Researcher: The target is a LuxR family transcriptional regulator from Betaproteobacteria.

Target sequence: MEAKHPRAKMANPSNQTHRVTLRQLCNLGLPAPILLPSLLPAIRALVPSSHAAFFYCDASGNMTNIYAERMLPPEAMALYYERYYRDDKVAFSKAYLGRVNSHEPVSRKTVTSAEQETGYYRDVLSVLDAEHVLYGIVRSPHNGHEALGQLSLYRGRDESAFTTQDAAALKDVLHYLSSALVNDPQAVLRSPTEQTAEEAMAVLAEDGEVMFADEAWSRMVRMARGEAISPGNARDEPRAIAAFIQGVLKAARASKRALHWVESPWGRFVFRHHDLDAAGTTKRLVAGTTAKATALVLSRLANESVRLTEGAAKLDLSSQQREVALMIALGLTNAEIGEKLGVSVNTAGYHVKQVFAKLNVHERGEVAQLLRAA

Starting binder: MSKEEKRKFLESFLEFMKENFGEDDEDYKKYAKLFEEDPEALFKLINERYDQFGGFFSSFNED

Structure prediction before any mutation:
Amino acid sequence: MEAKHPRAKMANPSNQTHRVTLRQLCNLGLPAPILLPSLLPAIRALVPSSHAAFFYCDASGNMTNIYAERMLPPEAMALYYERYYRDDKVAFSKAYLGRVNSHEPVSRKTVTSAEQETGYYRDVLSVLDAEHVLYGIVRSPHNGHEALGQLSLYRGRDESAFTTQDAAALKDVLHYLSSALVNDPQAVLRSPTEQTAEEAMAVLAEDGEVMFADEAWSRMVRMARGEAISPGNARDEPRAIAAFIQGVLKAARASKRALHWVESPWGRFVFRHHDLDAAGTTKRLVAGTTAKATALVLSRLANESVRLTEGAAKLDLSSQQREVALMIALGLTNAEIGEKLGVSVNTAGYHVKQVFAKLNVHERGEVAQLLRAA
Amino acid sequence: MSKEEKRKFLESFLEFMKENFGEDDEDYKKYAKLFEEDPEALFKLINERYDQFGGFFSSFNED
Repeated sequence: MEAKHPRAKMANPSNQTHRVTLRQLCNLGLPAPILLPSLLPAIRALVPSSHAAFFYCDASGNMTNIYAERMLPPEAMALYYERYYRDDKVAFSKAYLGRVNSHEPVSRKTVTSAEQETGYYRDVLSVLDAEHVLYGIVRSPHNGHEALGQLSLYRGRDESAFTTQDAAALKDVLHYLSSALVNDPQAVLRSPTEQTAEEAMAVLAEDGEVMFADEAWSRMVRMARGEAISPGNARDEPRAIAAFIQGVLKAARASKRALHWVESPWGRFVFRHHDLDAAGTTKRLVAGTTAKATALVLSRLANESVRLTEGAAKLDLSSQQREVALMIALGLTNAEIGEKLGVSVNTAGYHVKQVFAKLNVHERGEVAQLLRAA
Repeated sequence: MSKEEKRKFLESFLEFMKENFGEDDEDYKKYAKLFEEDPEALFKLINERYDQFGGFFSSFNED
């Protein structure tokens, strides 16, 4: 049995802690796609909301890539493309271009009674439970007139509308995202851990049709595939996703391993497949044919630096001590810590000693272990 | 928005329409013609048509 380090006293996060965590995530030097799955929950902790999305946009207002915590299920997505896509695409571009030219960096809206009577509300907004939105334009850190995309926070119909305090809180942190969005997509990453950050499952019929899927499956498969997630290619996307999954299964079966990994701009993913007993799995298969379903489990692996940052936020340390703990865990020397803090190496050493004492640890490696466990 | 800001916005909007739907698109042709004749009328028209959408992404021109 492996002995555990004594745990430091866990703190109740404050708004200042959430702000610091967000800043630290944005300053890790990691590509935005690696960060977004952790950035959005960190922002939602600062500005309470049920889900969020980030829309990468070009100068013309086209969405070029999307990270959304909640996506329309397949049937609703099909209806969206049949009835609403053209006008919604134009409306989004119009609204985005107007927001880019606005002096107000954030805005909020609640669905009106008149809007609740529309097919768009019934078929799209109510399905996503997107009754209230708080949104802001994220701008280039090099040119404040250049927009990089839009962040949107959503609340459901049983939640309160966003307030002026919520808008102010978002406004104060938008510039952190600016740095993250311009990071080099080829930046050197610390190795993924073996820890899972997120997991989703589907059950596939022998012909590849999805029989069952977790809510997150569609998003996770799109992330693993690595192509831009854009409404513009949605008509052909189901076919492309099906082909991707069949390729994964073919590769996994050819290697005689249950495990197949894929790397994409969104991180490292692991597919595990399990062929299921044909008994009771024939619901969607050809009558009279014995066939097998396949359970397919998709895991996104945690990024080490992101995991350490999130762990540091949970410890009972001052804001500066959390920064120092994170820098120790990331492997920075006392001299490098001093440079980051704007203090001497001796003063950095003092801070390192204070962190060791408060965490009841004796070695730098113990700090990383503690942050991973938090 | 100033008159110059509205004009720049409308030029960007028309470029978006052209890129995505082509020069032969009936809405693009209608909007491009109206832009040359009366940009303020175009601005009003597109606001009226599209402000009922964008709740998924949210409209800027709300109450």

Modeller: All structures and binding outcomes here are computed, and none has been checked by experiment.

Researcher: What happens with D25M and G54A, both in binder loops?

Modeller: Predicted affinity decreases sharply, so the starting design stays. Originally, Asp25 forms a salt bridge with target Arg86, and the Gly54 backbone hydrogen-bonds to target Asp88. Methionine removes the charge and alanine restricts the backbone, but the variant cannot be placed reliably, and either edit could be responsible.

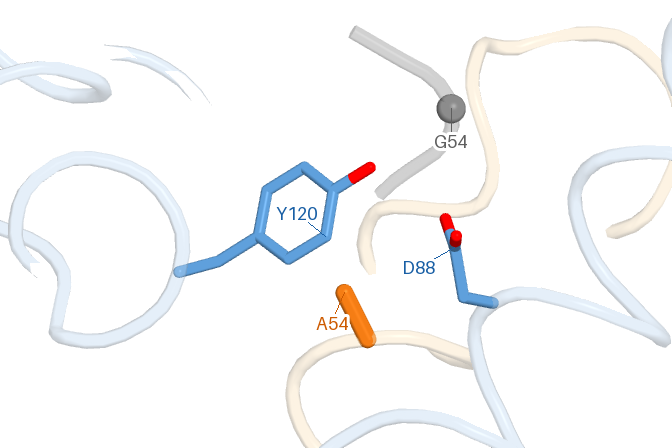
G54A near target Asp88 and Tyr120, overlaid on the earlier pose, with the old side chain gray, the new one orange and target residues blue. Each close-up shows one of several predicted models, with close polar atoms joined by dashes; only those that persist from model to model count as bonds in the text.

Researcher: And F21Y, in the binder's first helix?

Modeller: It is predicted to bind more tightly and becomes the best design so far. Tyrosine keeps phenylalanine's packing against target Arg86 and Val90. Elsewhere, the backbones of binder Gly54 and Gly55 gain hydrogen bonds to target Tyr120, while binder Asn20 stops packing against target Lys89. A hydroxyl may suit the charged surroundings, though it has no evident hydrogen-bond partner on the target.

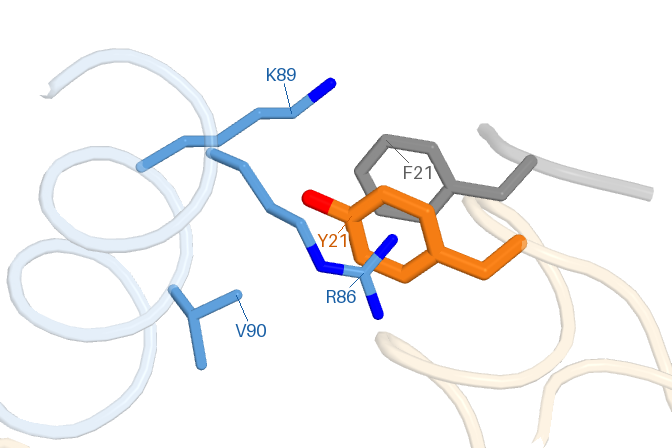
F21Y beside target Arg86, Lys89 and Val90.

Researcher: What does S58D do in the binder's C-terminal tail?

Modeller: This edit is computed to be strongly unfavorable and is dropped. Ser58 only grazes target Ala95 and Tyr135. A negative charge could be costly near these uncharged residues, but without a dependable pose for the variant, that remains a guess.

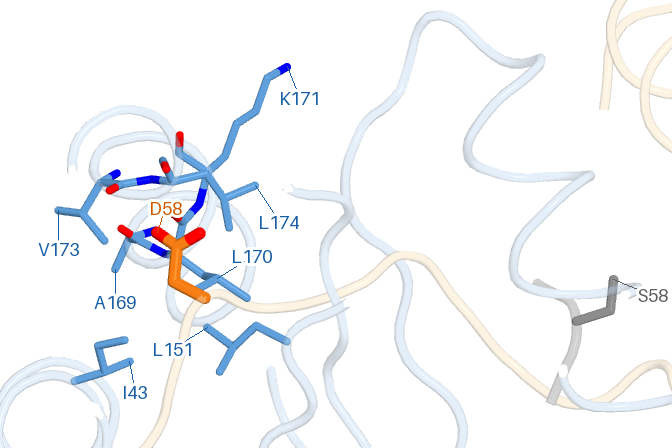
S58D overlaid on the earlier pose, with target residues including Ile43, Leu151 and Leu170.

Researcher: How about F57L with S59K, on either side of that position?

Modeller: The pair is far less likely to bind, by the model, and is set aside. In the best design so far, Phe57 brushes target Tyr120, and Ser59 brushes target Arg99 and Tyr135. Lysine might be repelled by that arginine, but the variant has no clear placement, and the edits cannot be judged separately.

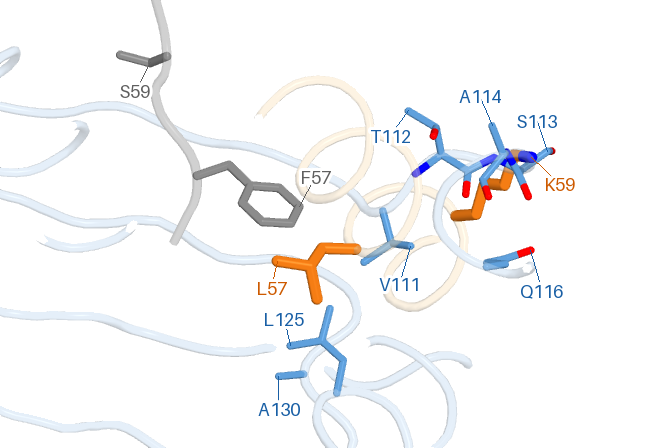
F57L and S59K overlaid on the earlier pose, with target residues including Val111, Leu125 and Ala130.

Researcher: Take M1Y at the N-terminus, with S12M and Y21D in the first helix.

Modeller: Predicted affinity falls steeply, and none is kept. Tyr1 hydrogen-bonds to the backbone of target Gly98, which methionine hardly reached. Met12 retains serine's packing against target Leu97 but loses its hydrogen bond to target Asn101. Asp21 has no lasting contact, whereas tyrosine lay against target Arg86 and Val90. Losing that ring plausibly matters, though the other edits may contribute.

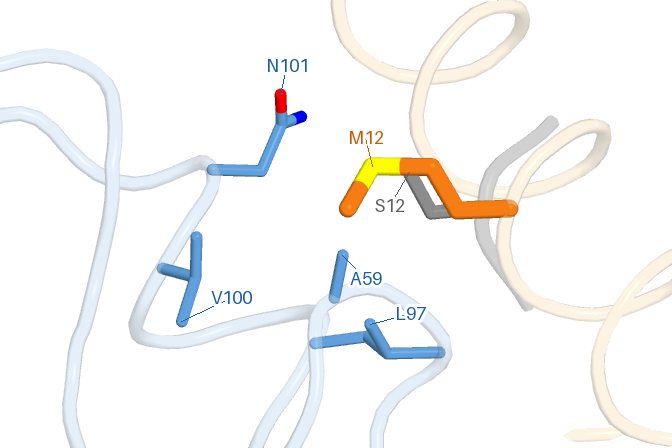
S12M near target Leu97, Val100 and Asn101.

Researcher: What about D25S with Y50R, the latter in the third helix?

Modeller: The variant is predicted to bind much more weakly, with no trustworthy pose, and is discarded. Serine cannot reproduce Asp25's salt bridge to target Arg86. Tyr50 rests on target Val90, Ala91 and Lys94, so arginine would bring a positive charge to a largely nonpolar patch beside a lysine. Both are plausible costs.

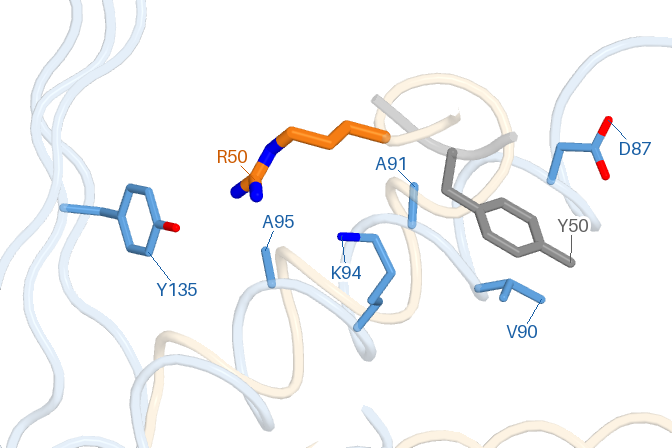
Y50R overlaid on the earlier pose, near target Val90, Ala91 and Lys94.

Researcher: Back in the tail, how do F57M and S59Y fare?

Modeller: Predicted affinity increases, making this the best design so far. Both positions previously had only glancing contacts. Now Met57 packs against target Phe55, Met63 and Phe92, while Tyr59 lies against target Lys109, Val111, Leu125 and Val133 and hydrogen-bonds to target Glu115. Flexible methionine can adapt to an aromatic patch, and tyrosine offers both a broad ring and a polar tip. The gain belongs to the pair.

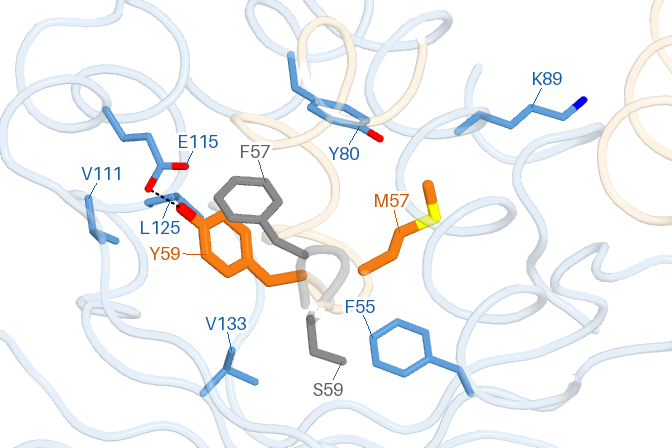
F57M and S59Y, with the old binder overlaid on the new pose, near target residues including Phe55, Val111 and Glu115.

Researcher: And G55M, earlier in the tail?

Modeller: It is computed to be highly unfavorable, so glycine stays. The Gly55 backbone hydrogen-bonds to target Tyr120, and with methionine the model finds no convincing pose. Perhaps the tail, with its present sequence, cannot rearrange to accommodate a side chain there.

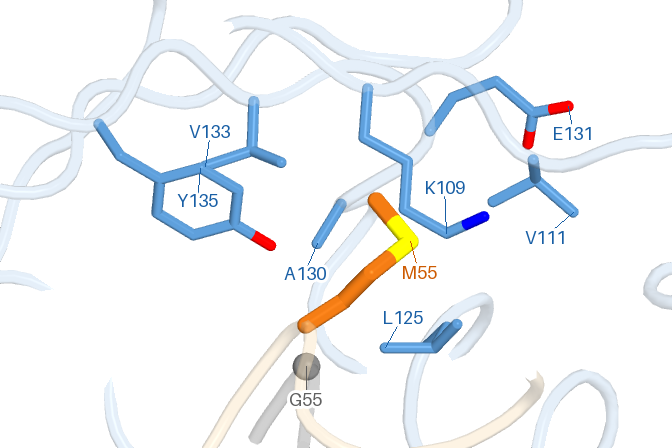
G55M near target Val111, Leu125 and Val133.

Researcher: What if E5L, in the first helix, comes with G55A?

Modeller: Binding is predicted to be far weaker, and both are rejected. Glu5 packs against target Ser102 and hydrogen-bonds to target His103, but leucine holds no steady contact. Neither does Ala55, which gives up the bond to target Tyr120. The pose shifts, separating binder Met57 from target Phe55 and binder Tyr59 from target Lys109. Polar contacts seem to be sacrificed with no packing in return.

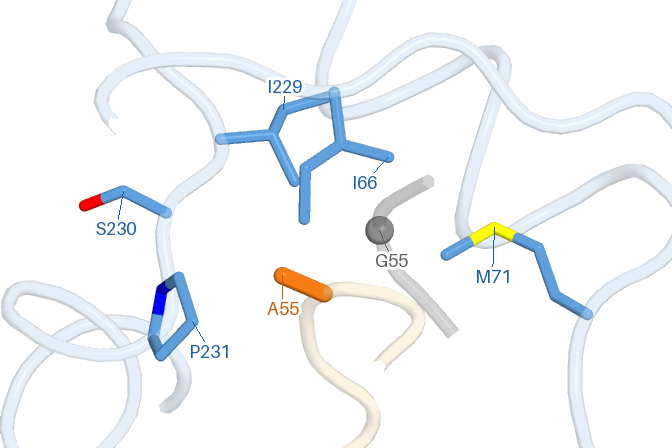
G55A, with the old binder overlaid on the new pose, near target Ile66, Met71 and Pro231.

Researcher: What does Q52P do, just past the third helix?

Modeller: It makes the binder much less likely to bind, by the model, and is not retained. Gln52 only skims target Glu115, Thr118 and Tyr120, so lost contacts explain little. Proline restricts the backbone and removes its amide hydrogen, which could misdirect the tail, but no reliable pose shows this.

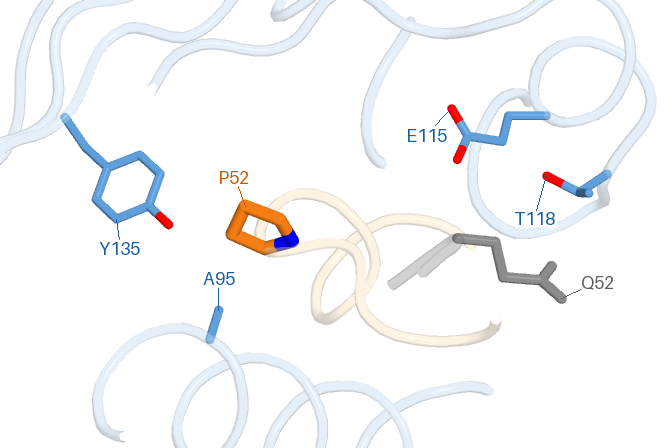
Q52P overlaid on the earlier pose, near target Glu115, Thr118 and Tyr135.

Researcher: Consider M1I and S12H, plus I46V in the third helix.

Modeller: Predicted affinity drops heavily, leaving the best design so far unchanged. Beforehand, Met1 grazes target Gly98 and Asn101, Ser12 packs against target Leu97, and Ile46 against target Lys94. Valine shortens the reach toward that lysine, and histidine adds polar bulk by the leucine. With the variant's placement uncertain, the cause is unresolved.

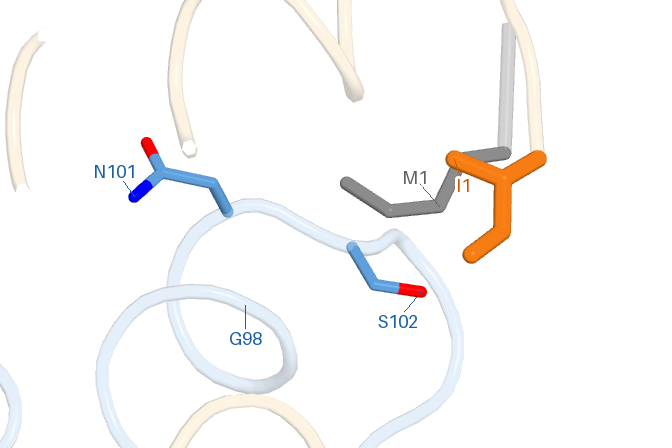
M1I overlaid on the earlier pose, near target Gly98, Asn101 and Ser102.

Researcher: How does S58G do by itself?

Modeller: It is predicted to bind more weakly, so serine stays. Ser58 now packs against target Phe92 and hydrogen-bonds to target Gln150. Glycine only brushes target Val133, Tyr135, Gln150 and Tyr154, and binder Glu5 loses its bond to the backbone of target His103. In this arrangement, extra flexibility apparently does not repay the lost side chain.

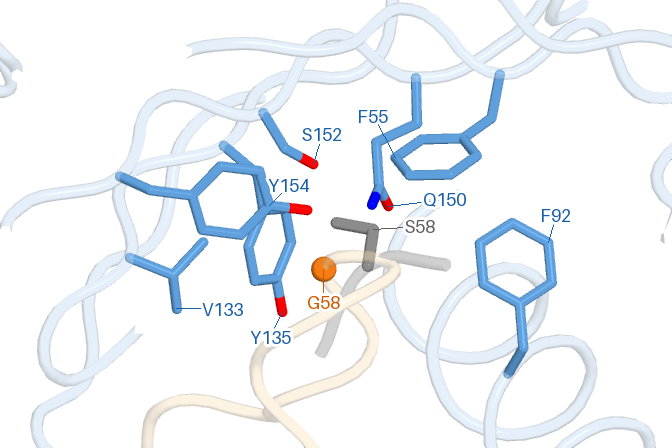
S58G with target residues including Phe92, Tyr135 and Gln150.

Researcher: And S12L, G55M and S58G together?

Modeller: The combination is computed to be favorable and becomes the best design so far. The pose shifts. Met55 exchanges glycine's bond to target Tyr120 for a backbone hydrogen bond to target Tyr154, and packs against target Val111, Leu125, Glu131, His132 and Val133. It takes over much of the patch held by binder Tyr59, which moves to target Met63, Thr64, Ile66 and Ala228. Gly58 trades serine's contacts for a backbone bond to target Tyr80. Leu12 only grazes target Leu97 and Asn101, and binder Glu5 loses its bonds to target His103.

G55M and S58G were each unfavorable alone in the predictions. Glycine may let the tail bend so that methionine reaches its hydrophobic patch, although a role for S12L cannot be excluded.

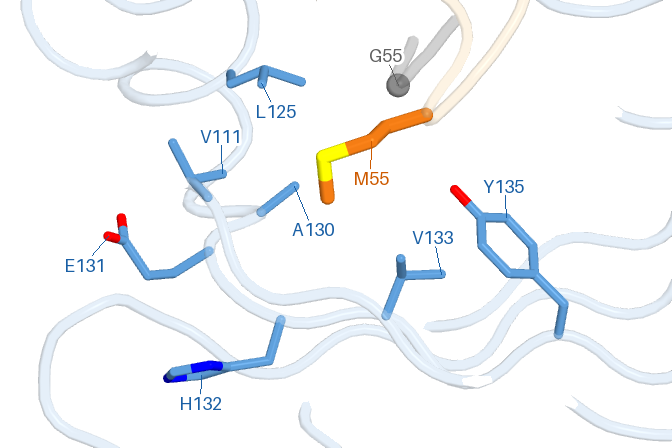
G55M among target residues including Val111, Leu125, His132 and Val133.

Researcher: What about M17Q in the first helix?

Modeller: Predicted affinity decreases greatly, and methionine is retained. Met17 packs against target Val90, whereas glutamine makes only faint contact with it and target Arg86. Backbone bonds from binder Asp51 to target Lys109 and binder Gly58 to target Tyr80 also disappear. The side chains are similar in size, suggesting that this spot needs a nonpolar one.

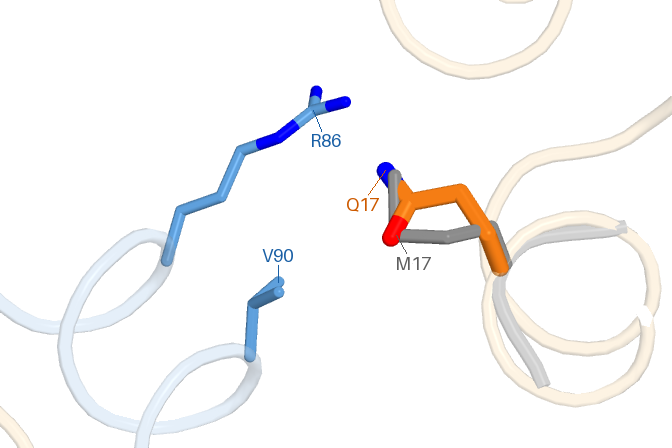
M17Q beside target Arg86 and Val90.

Researcher: How do E19Y in the first helix, D27E in the second and G58I compare?

Modeller: Predicted affinity is essentially unchanged, and they are not adopted. Tyr19 loses glutamate's hydrogen bond to target Ser60 and just brushes target Asn62. Glu27 keeps the salt bridge to target Arg86 but approaches the like-charged target Asp87. Ile58 preserves the backbone bond to target Tyr80 and adds packing there and against target Leu72, Met77 and Pro231. Binder Asp51 loses its salt bridge to target Lys94. Better packing may offset poorer electrostatics, and glycine is evidently not the only residue tolerated at 58.

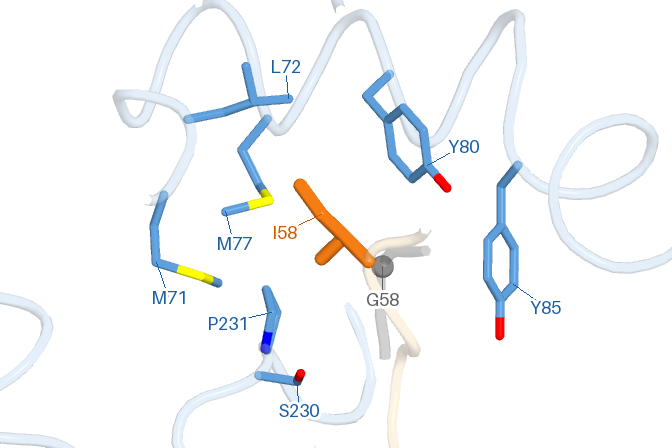
G58I with target residues including Leu72, Met77, Tyr80 and Pro231.

Researcher: And L12F with M57I?

Modeller: This pair is far less likely to bind, by the model, and is dropped. Phe12 packs against target Asn101, which leucine only skimmed. Ile57 keeps methionine's contacts with target Met63 and Phe92, and swaps target Lys89 for Phe55 and Ile66. Binder Gln52 leaves target Thr118, and binder Gly58 loses its bond to target Tyr80. Branched isoleucine may distort the tail, but the contacts do not clearly explain so large a decline.

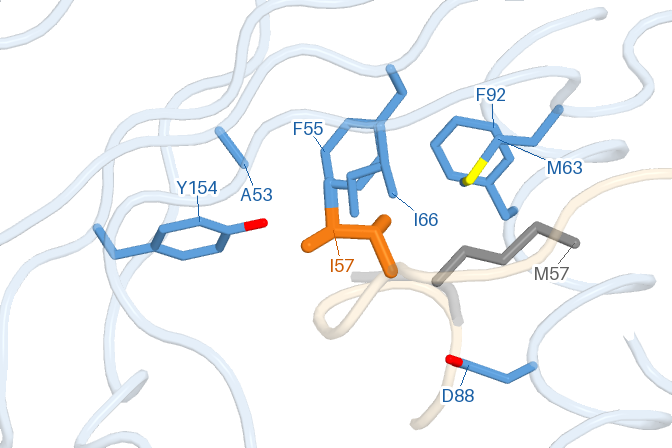
M57I among target residues including Phe55, Met63, Ile66 and Phe92.

Researcher: What happens with Y50F, M57F and Y59F?

Modeller: The variant is predicted to bind much more weakly and is not carried forward. Phe50 stays on target Val90 and Ala91 but exchanges target Lys94 for Asp87. Phe57 keeps methionine's partners and adds target Phe55, Tyr85 and Asp88. Tyr59 had hydrogen-bonded to the backbone of target Thr64 and, through its own backbone, to target Ser230. Phe59 leaves that site and only brushes residues around target Tyr135, while binder Gly58 loses its bond to target Tyr80. Tyr59's hydroxyl may help anchor the tail, though no variant isolates it.

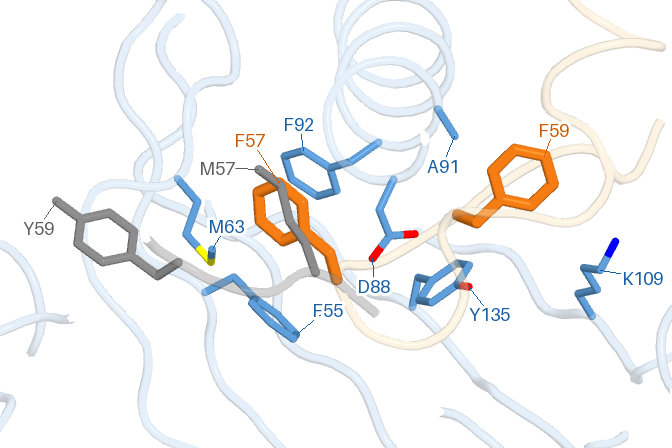
Y59F and M57F, with the old binder overlaid on the new pose, near target residues including Met63, Phe92 and Tyr135.

Researcher: Which design is best overall?

Modeller: The one carrying S12L, F21Y, G55M, F57M, S58G and S59Y. It is predicted to bind far more tightly than the start, with a confidently modelled interface.

Final binder: MSKEEKRKFLELFLEFMKENYGEDDEDYKKYAKLFEEDPEALFKLINERYDQFGMFMGYFNED

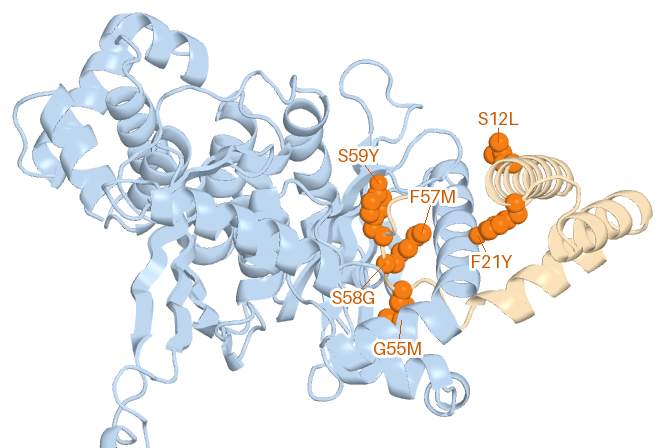
The final complex, with the target pale blue, the binder pale orange and side chains that differ from the start as orange spheres.

Researcher: What does this target want from a binder?

Modeller: The predictions favor nonpolar and aromatic side chains along the target helix spanning Val90 to Gly98, supplied by binder Phe9, Phe13, Phe16, Met17, Tyr21, Ile46 and Tyr50. Complementary charges border them: binder Asp25 and Asp27 meet target Arg86, binder Arg49 meets target Asp87, and binder Asp51 meets target Lys94.

In the tail, they favor Met55 against target Val111, Leu125 and Val133, Met57 against target Met63 and Phe92, and Tyr59 hydrogen-bonded to target Thr64. Position 58 accepts glycine, or isoleucine alongside other edits. These preferences appear interdependent, since Met55 is favorable only in combination.

The predictions argue against glutamine at 17, proline at 52 and aspartate at 58. Less directly, because other edits came along, they also discourage removing the charge at 25, the ring at 21 or the hydroxyl at 59.